# Nanobody design against a bacterial YhcG N-terminal domain

The target is a bacterial YhcG N-terminal domain-containing protein, and the sequence used may represent just one domain of it. Its site consists of helical surfaces and an adjoining loop, with a mixture of aromatic, aliphatic and polar side chains.

Target sequence: MEIAHISQEYIQAVKDIKSAILKSRYAAAKQANKELLKLYYSVGGYVSAHSRDGYWGSNAIESIAKGLQQELPGLRGFSARNIKNMRMFYEQWSP

Starting nanobody (VHH): EVQLVESGGGLVQAGGSLRLSCVASGIDANLYYMAWYRQPPGNERDWVATIYDDRTKYADSVKGRFTVSRDNAKNTLYLQMNSLEPEDTATYYCWDFPREIWGQGTLVTVSS

Here is the predicted structure of the unmutated complex.
């Protein structure tokens, strides 16, 4: 029997602790997103400077994404498509 | 494991309005940096709008007609679409950029 008999006396405590857990995890996830965005901004700026000014040939971003997967097996978030998104992010939000 | 689910799409006449919703679920879900994209039939996905913290930006083709907003208490991102035109016909996706997560999309068809 899973949770058939949670006492009414403890319902409020469960609600309060659940709220605290979710609030704390939301704050931690938001901070992690801020750190990822800092990295993406830097990568986006690097890619913007090299791809927009003609320093790189065609398919350079595809080759970089492949190289990153080889150097960091299991890396998430650095597909060629997302590296292009980092470039757009930088270009949209840079001063 | 964050998941995004869009809804609110449908068939609407030109000049009409729709509000799309994107519900983010998962214990670590948050809406700090979110975007709407759309994919017209037979075309690539195009950026529509972004909300980043408290700031918003829009593609020129939708400025003044579309408004992005969010309700953090419900972990829901909204796209209010007014004055719809046939060229707004597309599958609309929400996008969690920091986590590289897409929703499955919701179809909007604008008839002339």
């Amino acid at each position: 029997m899973e949770i058939a008999h949670i006492s009414q006396e403890y319902i409020q405590a469960v609600k309060d602790i659940k709220s605290a857990i979710l609030k704390s995890r939301y704050a931690a996830a938001k901070q992690a997103n801020k750190e990822l965005l800092k990295l993406y901004y830097s990568v986006g700026g690097y890619v913007s400077a090299h791809s927009r000014d003609g320093y790189w040939g065609s398919n350079a971003i595809e080759s970089i994404a492949k190289g990153l997967q080889q150097e960091l097996p299991g890396l998430r978030g650095f597909s060629a498509r997302n590296i292009k998104n980092m470039r757009m992010f930088y270009e949209q939000w840079s001063p | 494991e964050v998941q995004l689910v869009e809804s609110g799409g449908g068939l609407v006449q030109a000049g009409g309005s729709l509000r799309l919703s994107c519900v983010a679920s998962g214990i670590d879900a948050n809406l700090y940096y979110m975007a709407w994209y759309r994919q017209p039939p037979g075309n690539e996905r195009d950026w529509v709008a972004t909300i980043y913290d408290d700031r918003t930006k829009y593609a020129d083709s939708v400025k003044g007609r579309f408004t992005v907003s969010r309700d953090n208490a419900k972990n829901t991102l909204y796209l209010q679409m007014n004055s719809l035109e046939p060229e707004d016909t597309a599958t609309y996706y929400c996008w969690d950029f920091p986590r590289e997560i897409w929703g499955q999309g919701t179809l909007v068809t604008v008839s002339s």

All structures and binding effects described here come from computation, not experiment. Residues are numbered sequentially along each chain, not by an antibody scheme. Each step makes replacements in the parent, the best binder up to that point.

## 1. Tyr33Phe

Tyr33Phe, in CDR1, leaves computed binding about the same, and the parent stays. Phenylalanine keeps tyrosine's packing against target Leu37 and Phe89 and adds Tyr40. Elsewhere, contacts with target Tyr26 and Asn33 form while those with Leu22 and Arg25 disappear. The hydroxyl appears dispensable in this pose.

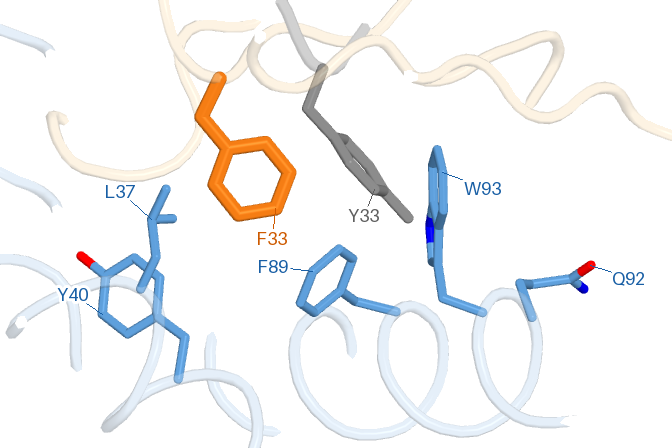
Tyr33Phe near target Leu37, Tyr40 and Phe89, with the old side chain gray, the new one orange and target residues blue. Here and below, any dashes link polar atoms that lie close in one sampled model; the description keeps to bonds found in a majority of the models.

## 2. Phe97Thr

Phe97Thr, in CDR3, is predicted to weaken binding and is dropped. The parent's ring lies against target Leu37, Tyr40, Asn82, Asn85, Met86 and Phe89. The variant cannot be placed reliably, but threonine is probably too small and polar to cover this largely hydrophobic patch.

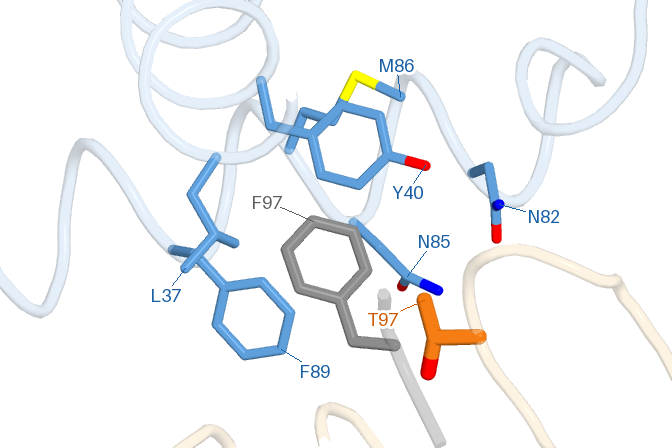
Phe97Thr among target Leu37, Tyr40, Met86 and Phe89.

## 3. Arg55Glu and Glu100Arg

With Arg55Glu in CDR2 and Glu100Arg in CDR3, computed binding goes down, and neither is kept. Binder Arg55 rests on target Trp93, while Glu100 hydrogen-bonds to target Ser79 and the Gly77 backbone. Either charge reversal could disrupt these contacts, but their effects cannot be separated, and the variant's pose is uncertain.

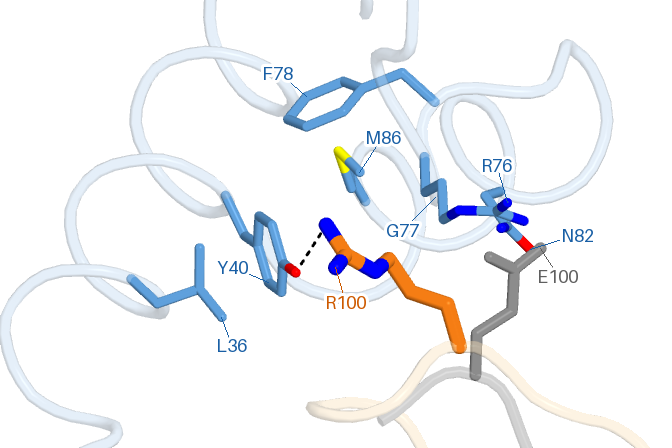
Glu100Arg beside target Arg76, Gly77 and Asn82.

## 4. Trp95Leu and Glu100Gly

The CDR3 pair Trp95Leu and Glu100Gly is expected to hurt and is discarded. Binder Trp95 only grazes target Asn82 and Asn85, whereas Glu100 bonds to the target loop through a carboxylate that glycine lacks. That loss is a plausible cause, although no dependable pose emerges and the leucine may also contribute.

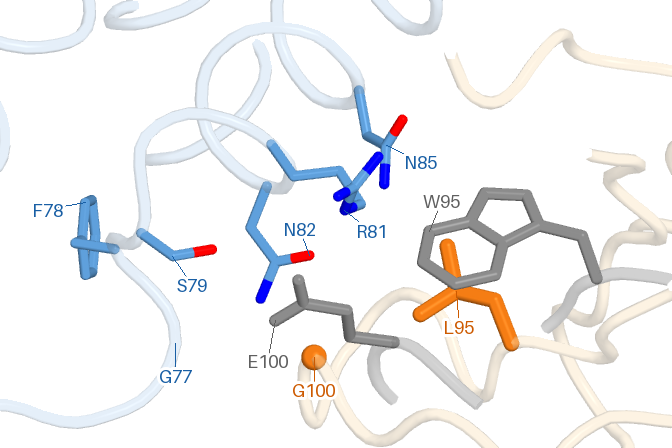
Trp95Leu and Glu100Gly near target Gly77, Ser79, Asn82 and Asn85.

## 5. Pro98Tyr

The predicted effect of Pro98Tyr, in CDR3, is negative, so proline stays. It contacts target Asn33 and Leu37, and its backbone hydrogen-bonds to target Tyr40. The variant's position is unresolved. Proline restricts backbone rotation, so replacing it may loosen the binder's loop.

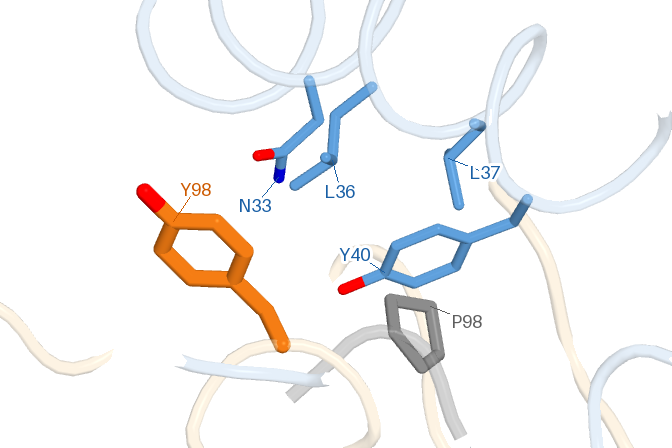
Pro98Tyr beside target Asn33, Leu36, Leu37 and Tyr40.

## 6. Tyr32Asp and Lys57Arg

Tyr32Asp in CDR1 and Lys57Arg in CDR2 together barely change computed binding and are not adopted. Aspartate exchanges tyrosine's packing on target Lys30, Lys34 and Leu37 for a salt bridge with Lys30, perhaps an even trade. Arginine reproduces lysine's hydrogen bond to the target Gln92 backbone and its contact with Trp93.

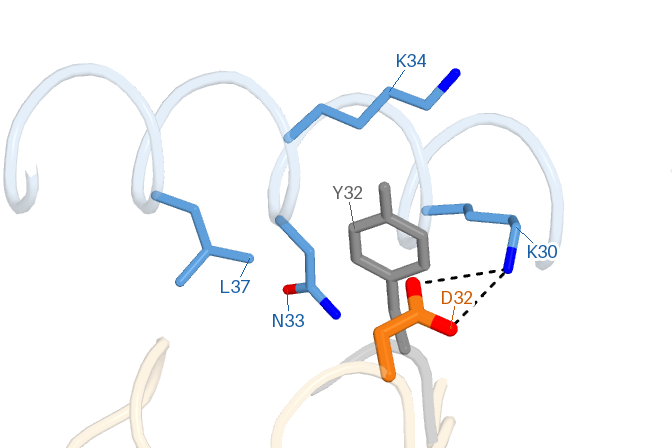
Tyr32Asp near target Lys30, Asn33, Lys34 and Leu37.

## 7. Tyr33Asn and Pro98Leu

Tyr33Asn with Pro98Leu is predicted to weaken binding, and the parent is retained. The pair removes an aromatic ring from target Leu37 and Phe89, along with the rigid proline beside Leu37. Either loss could matter, and the modelled complex is too uncertain to show new contacts.

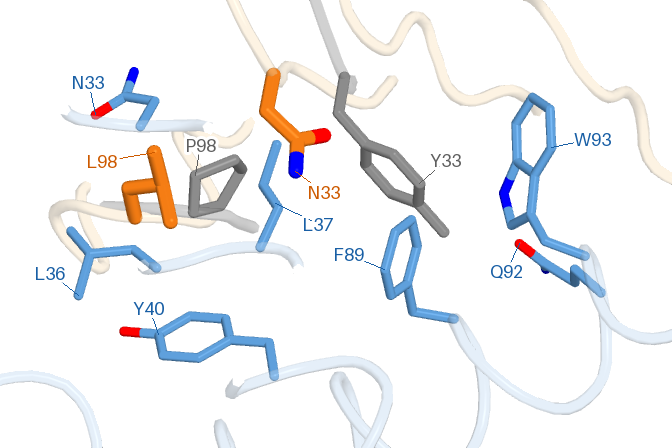
Tyr33Asn and Pro98Leu near target Leu37, Tyr40 and Phe89.

## 8. Tyr32Asp and Lys57Ile

Computed binding goes up sharply with Tyr32Asp and Lys57Ile, and this variant becomes the parent. The pose shifts. Isoleucine gives up lysine's contacts with the target Gln92 backbone and Trp93, and instead packs against Met88, Phe89 and Gln92. Binder Asp32 hydrogen-bonds to target Asn33 in place of tyrosine's packing. Binder Tyr33 gains contact with target Leu36 and a bond to the Asn33 backbone, while binder Ile27 and Asp28 lose their hold on target Leu22 and Arg25.

Step 6 differs only in having arginine at position 57, which suggests that a branched hydrophobic side chain better suits the target's Met88 and Phe89. Whether isoleucine needs Asp32 alongside it is untested.

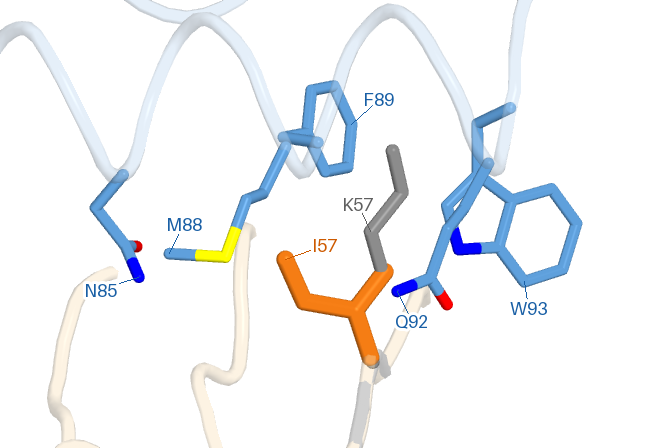
Lys57Ile near target Met88, Phe89 and Gln92, with the old binder laid onto the new pose.

## 9. Tyr33Phe

In the new parent, Tyr33Phe has a strongly negative predicted effect and is rejected. The tyrosine now hydrogen-bonds to the backbone of target Asn33 and Leu37. Phenylalanine still touches Asn33, Leu36 and Leu37 but loses those bonds and the Tyr40 contact, and binder Thr50 stops packing on target Asn85. The contrast with step 1 suggests that the shifted pose gives the hydroxyl a role.

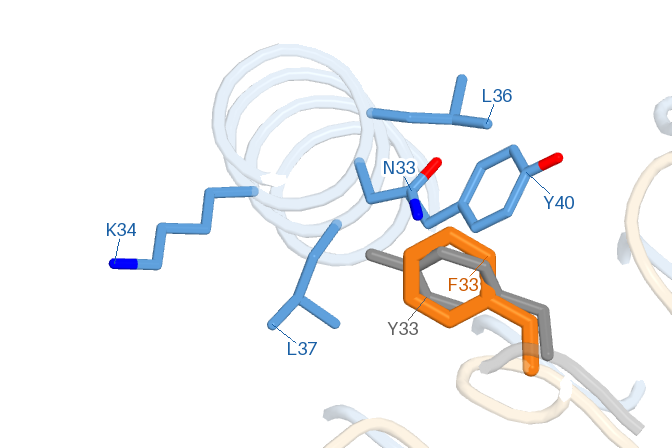
Tyr33Phe beside target Asn33, Leu36, Leu37 and Tyr40.

## 10. Pro98Ile

Pro98Ile is expected to hurt considerably and is not kept. In this parent, the proline's backbone hydrogen-bonds to that of target Gly77. No reliable pose is found with isoleucine, possibly because the loop no longer holds the shape this bond requires.

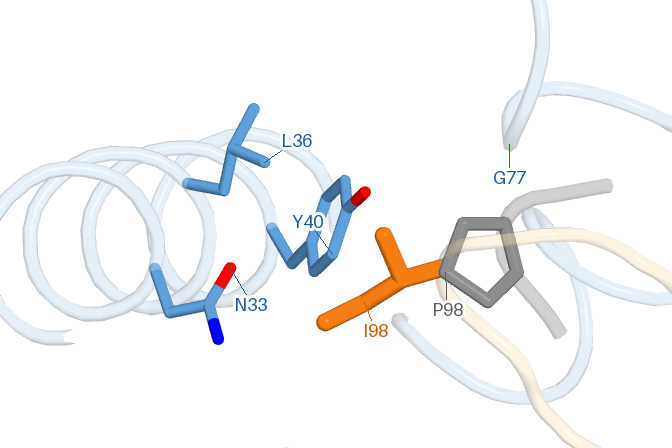
Pro98Ile near target Leu36, Tyr40 and Gly77.

## 11. Arg55Tyr and Pro98Arg

Computed binding goes down steeply with Arg55Tyr and Pro98Arg, so both are dropped. Binder Arg55 lies against target Phe89 and Trp93, and Pro98 pairs with the Gly77 backbone. The variant has no trustworthy pose. Losing proline could account for the result, leaving tyrosine's own effect unknown.

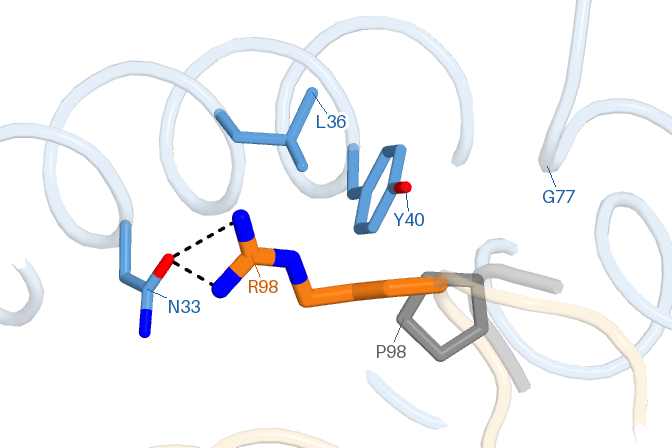
Pro98Arg near target Leu36, Tyr40 and Gly77.

## 12. Tyr58Lys

Tyr58Lys, in CDR2, is predicted to weaken binding, and the parent stands. Tyrosine only brushes target Gln92, and lysine makes no lasting contact. Further away, binder Tyr33 leaves target Asn33 and Leu36 and bonds to Asn85, while binder Tyr52 gains a bond to the target Leu37 backbone. The effect therefore seems indirect.

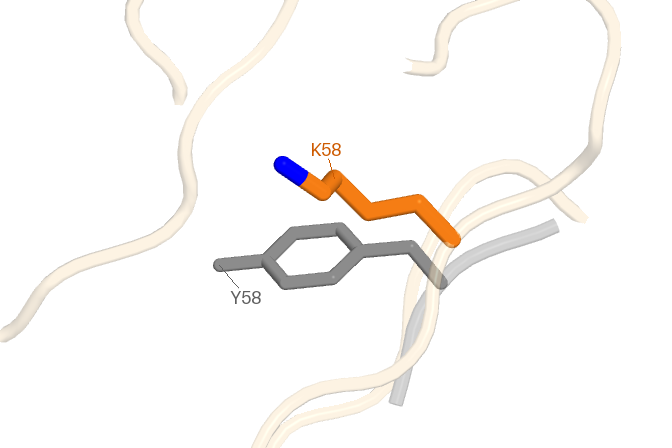
Tyr58Lys, with no target residue close enough to draw.

## 13. Tyr58Leu

The predicted effect of Tyr58Leu is large and negative, and it is discarded. Leucine also makes no steady target contact. The same new bonds appear as with lysine, while binder Asp32 and Tyr33 lose their packing on target Asn33, and Tyr33 its bond there. Hydrophobicity alone apparently cannot stand in for tyrosine.

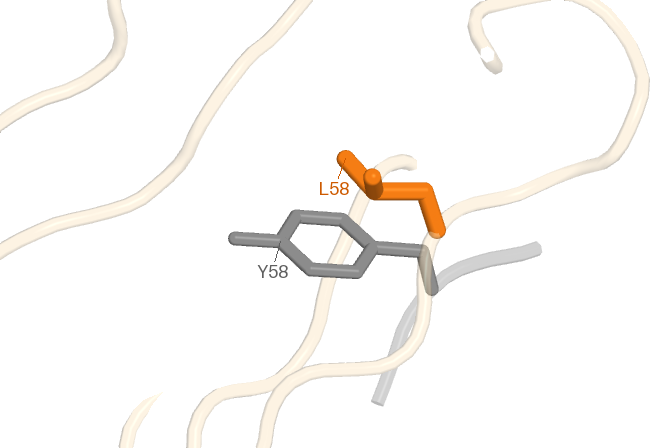
Tyr58Leu, with no target residue within drawing range.

## 14. Glu100Phe

Glu100Phe is predicted to weaken binding greatly, so glutamate remains. It hydrogen-bonds to the backbone of target Gly77 and Ser79 and to the Ser79 and Asn82 side chains. The variant's placement is doubtful, but a phenyl ring cannot replace the carboxylate's bonds, which probably explains the loss.

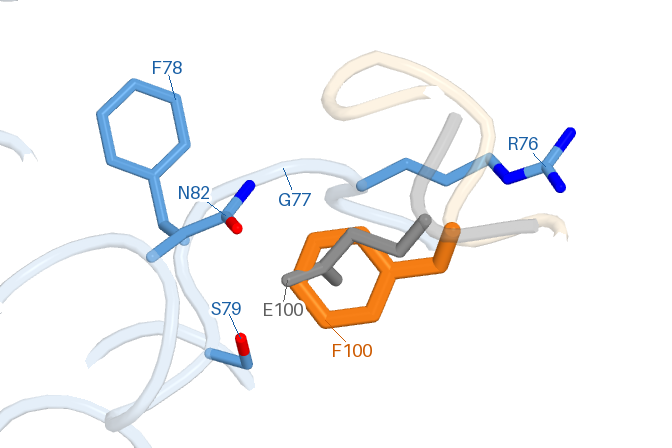
Glu100Phe near target Gly77, Ser79 and Asn82, with the variant laid onto the parent's pose.

## 15. Pro98Leu

With Pro98Leu alone, computed binding goes down markedly, and the parent is unchanged. Leucine touches target Leu36 but lacks proline's backbone bond to Gly77. Binder Phe97 also loses target Tyr40 and Met86, and binder Trp95 no longer packs on target Asn82. This supports the inference that proline positions its CDR3 neighbours.

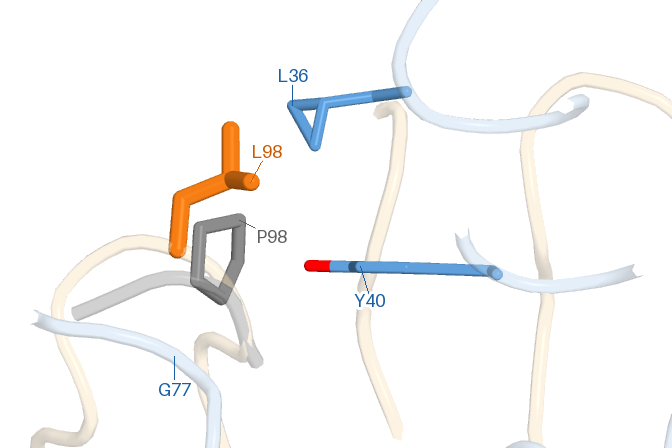
Pro98Leu beside target Leu36, Tyr40 and Gly77.

## 16. Tyr58Ser

Tyr58Ser is expected to hurt substantially and is set aside. Serine has no stable target contact, yet binder Tyr33 loses target Leu36 and its bond to the Asn33 backbone, and binder Thr50 stops packing on target Asn85. Every replacement at position 58 disturbs Tyr33. The ring may support the binder's shape, though its own contacts do not explain the effect.

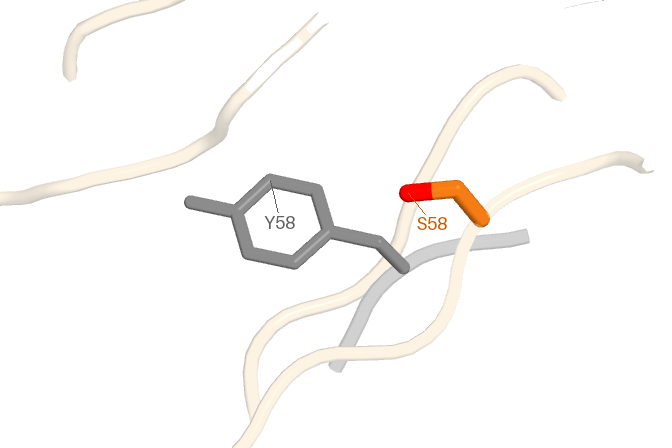
Tyr58Ser, with no target residue near enough to show.

## 17. Tyr52Phe

Tyr52Phe, in CDR2, is predicted to strengthen binding and is carried forward. Both rings pack against target Leu37, Tyr40 and Phe89, and the only change elsewhere is that binder Glu100 stops packing on target Ser79. The contacts do not explain the gain. Removing an unpaired hydroxyl from a hydrophobic patch may lower the cost of shedding water.

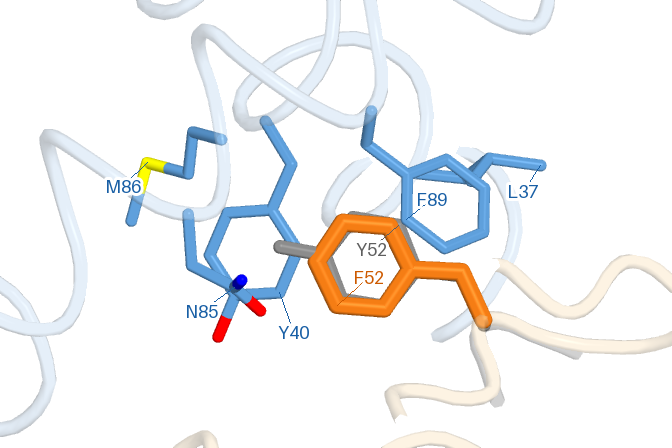
Tyr52Phe against target Leu37, Tyr40 and Phe89.

## 18. Tyr33Phe

On the Phe52 parent, Tyr33Phe makes computed binding go down sharply and is rejected. The ring keeps target Leu36, Leu37 and Tyr40 but loses its Asn33 packing and the hydrogen bonds to the Asn33 and Leu37 backbone. Unlike the hydroxyl at position 52, this one has partners, which likely makes it costly to remove.

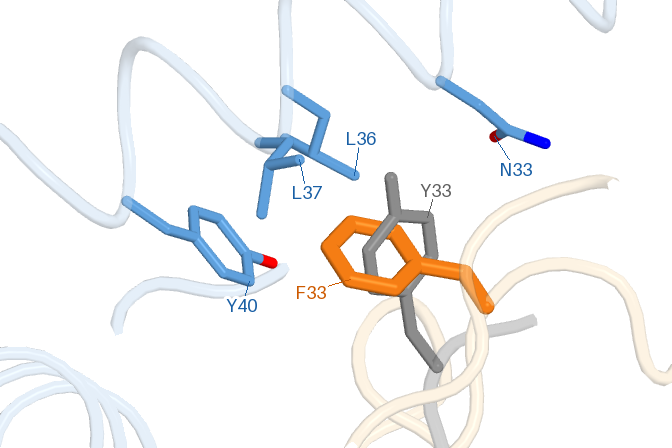
Tyr33Phe among target Asn33, Leu36, Leu37 and Tyr40.

## 19. Pro98Ile

Pro98Ile has a strongly negative predicted effect on this parent and is not adopted. Proline here touches target Leu36 and bonds through its backbone to Gly77. The isoleucine variant cannot be positioned with confidence, consistent with a loop that depends on proline's constraint.

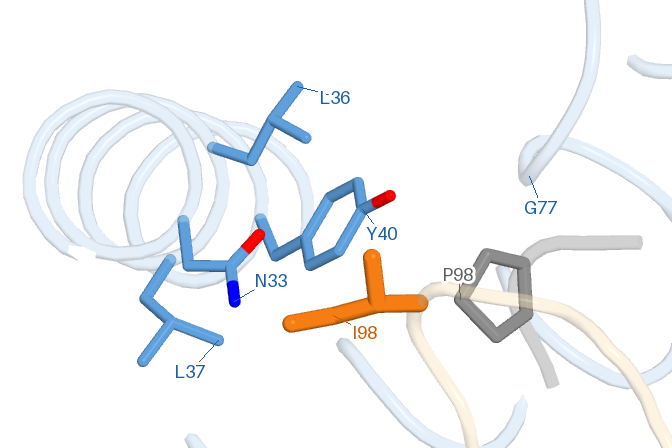
Pro98Ile near target Leu36, Tyr40 and Gly77.

## Final design and what the target favors

The best design comes from step 17 and carries Tyr32Asp, Tyr52Phe and Lys57Ile. Its predicted binding is far stronger than that of the starting nanobody, with moderate confidence in the modelled interface.

Final sequence: EVQLVESGGGLVQAGGSLRLSCVASGIDANLDYMAWYRQPPGNERDWVATIFDDRTIYADSVKGRFTVSRDNAKNTLYLQMNSLEPEDTATYYCWDFPREIWGQGTLVTVSS

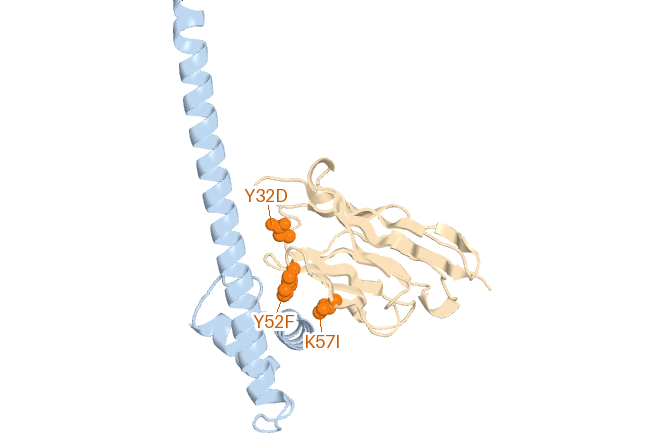
The final complex, with the target pale blue, the binder pale orange and side chains that differ from the start as orange spheres.

The predictions favor hydrophobic side chains on the target's helical face: binder Phe52 against Leu37, Tyr40 and Phe89, Phe97 against Tyr40 and Met86, and Ile57 against Met88 and Phe89. They favor polar groups where partners exist, notably binder Tyr33 at the backbone of target Asn33 and Leu37, and Glu100 at target Gly77, Ser79 and Asn82. Binder Asp32 also bonds to target Asn33, and Arg55 covers target Phe89 and Trp93, although neither is tested alone.

Binder Pro98 and Tyr58 appear to support this arrangement, and the predictions favor keeping both. They argue against shrinking Phe97, removing the Glu100 carboxylate, placing a hydroxyl on the ring at position 52 or, in the final pose, taking it from Tyr33.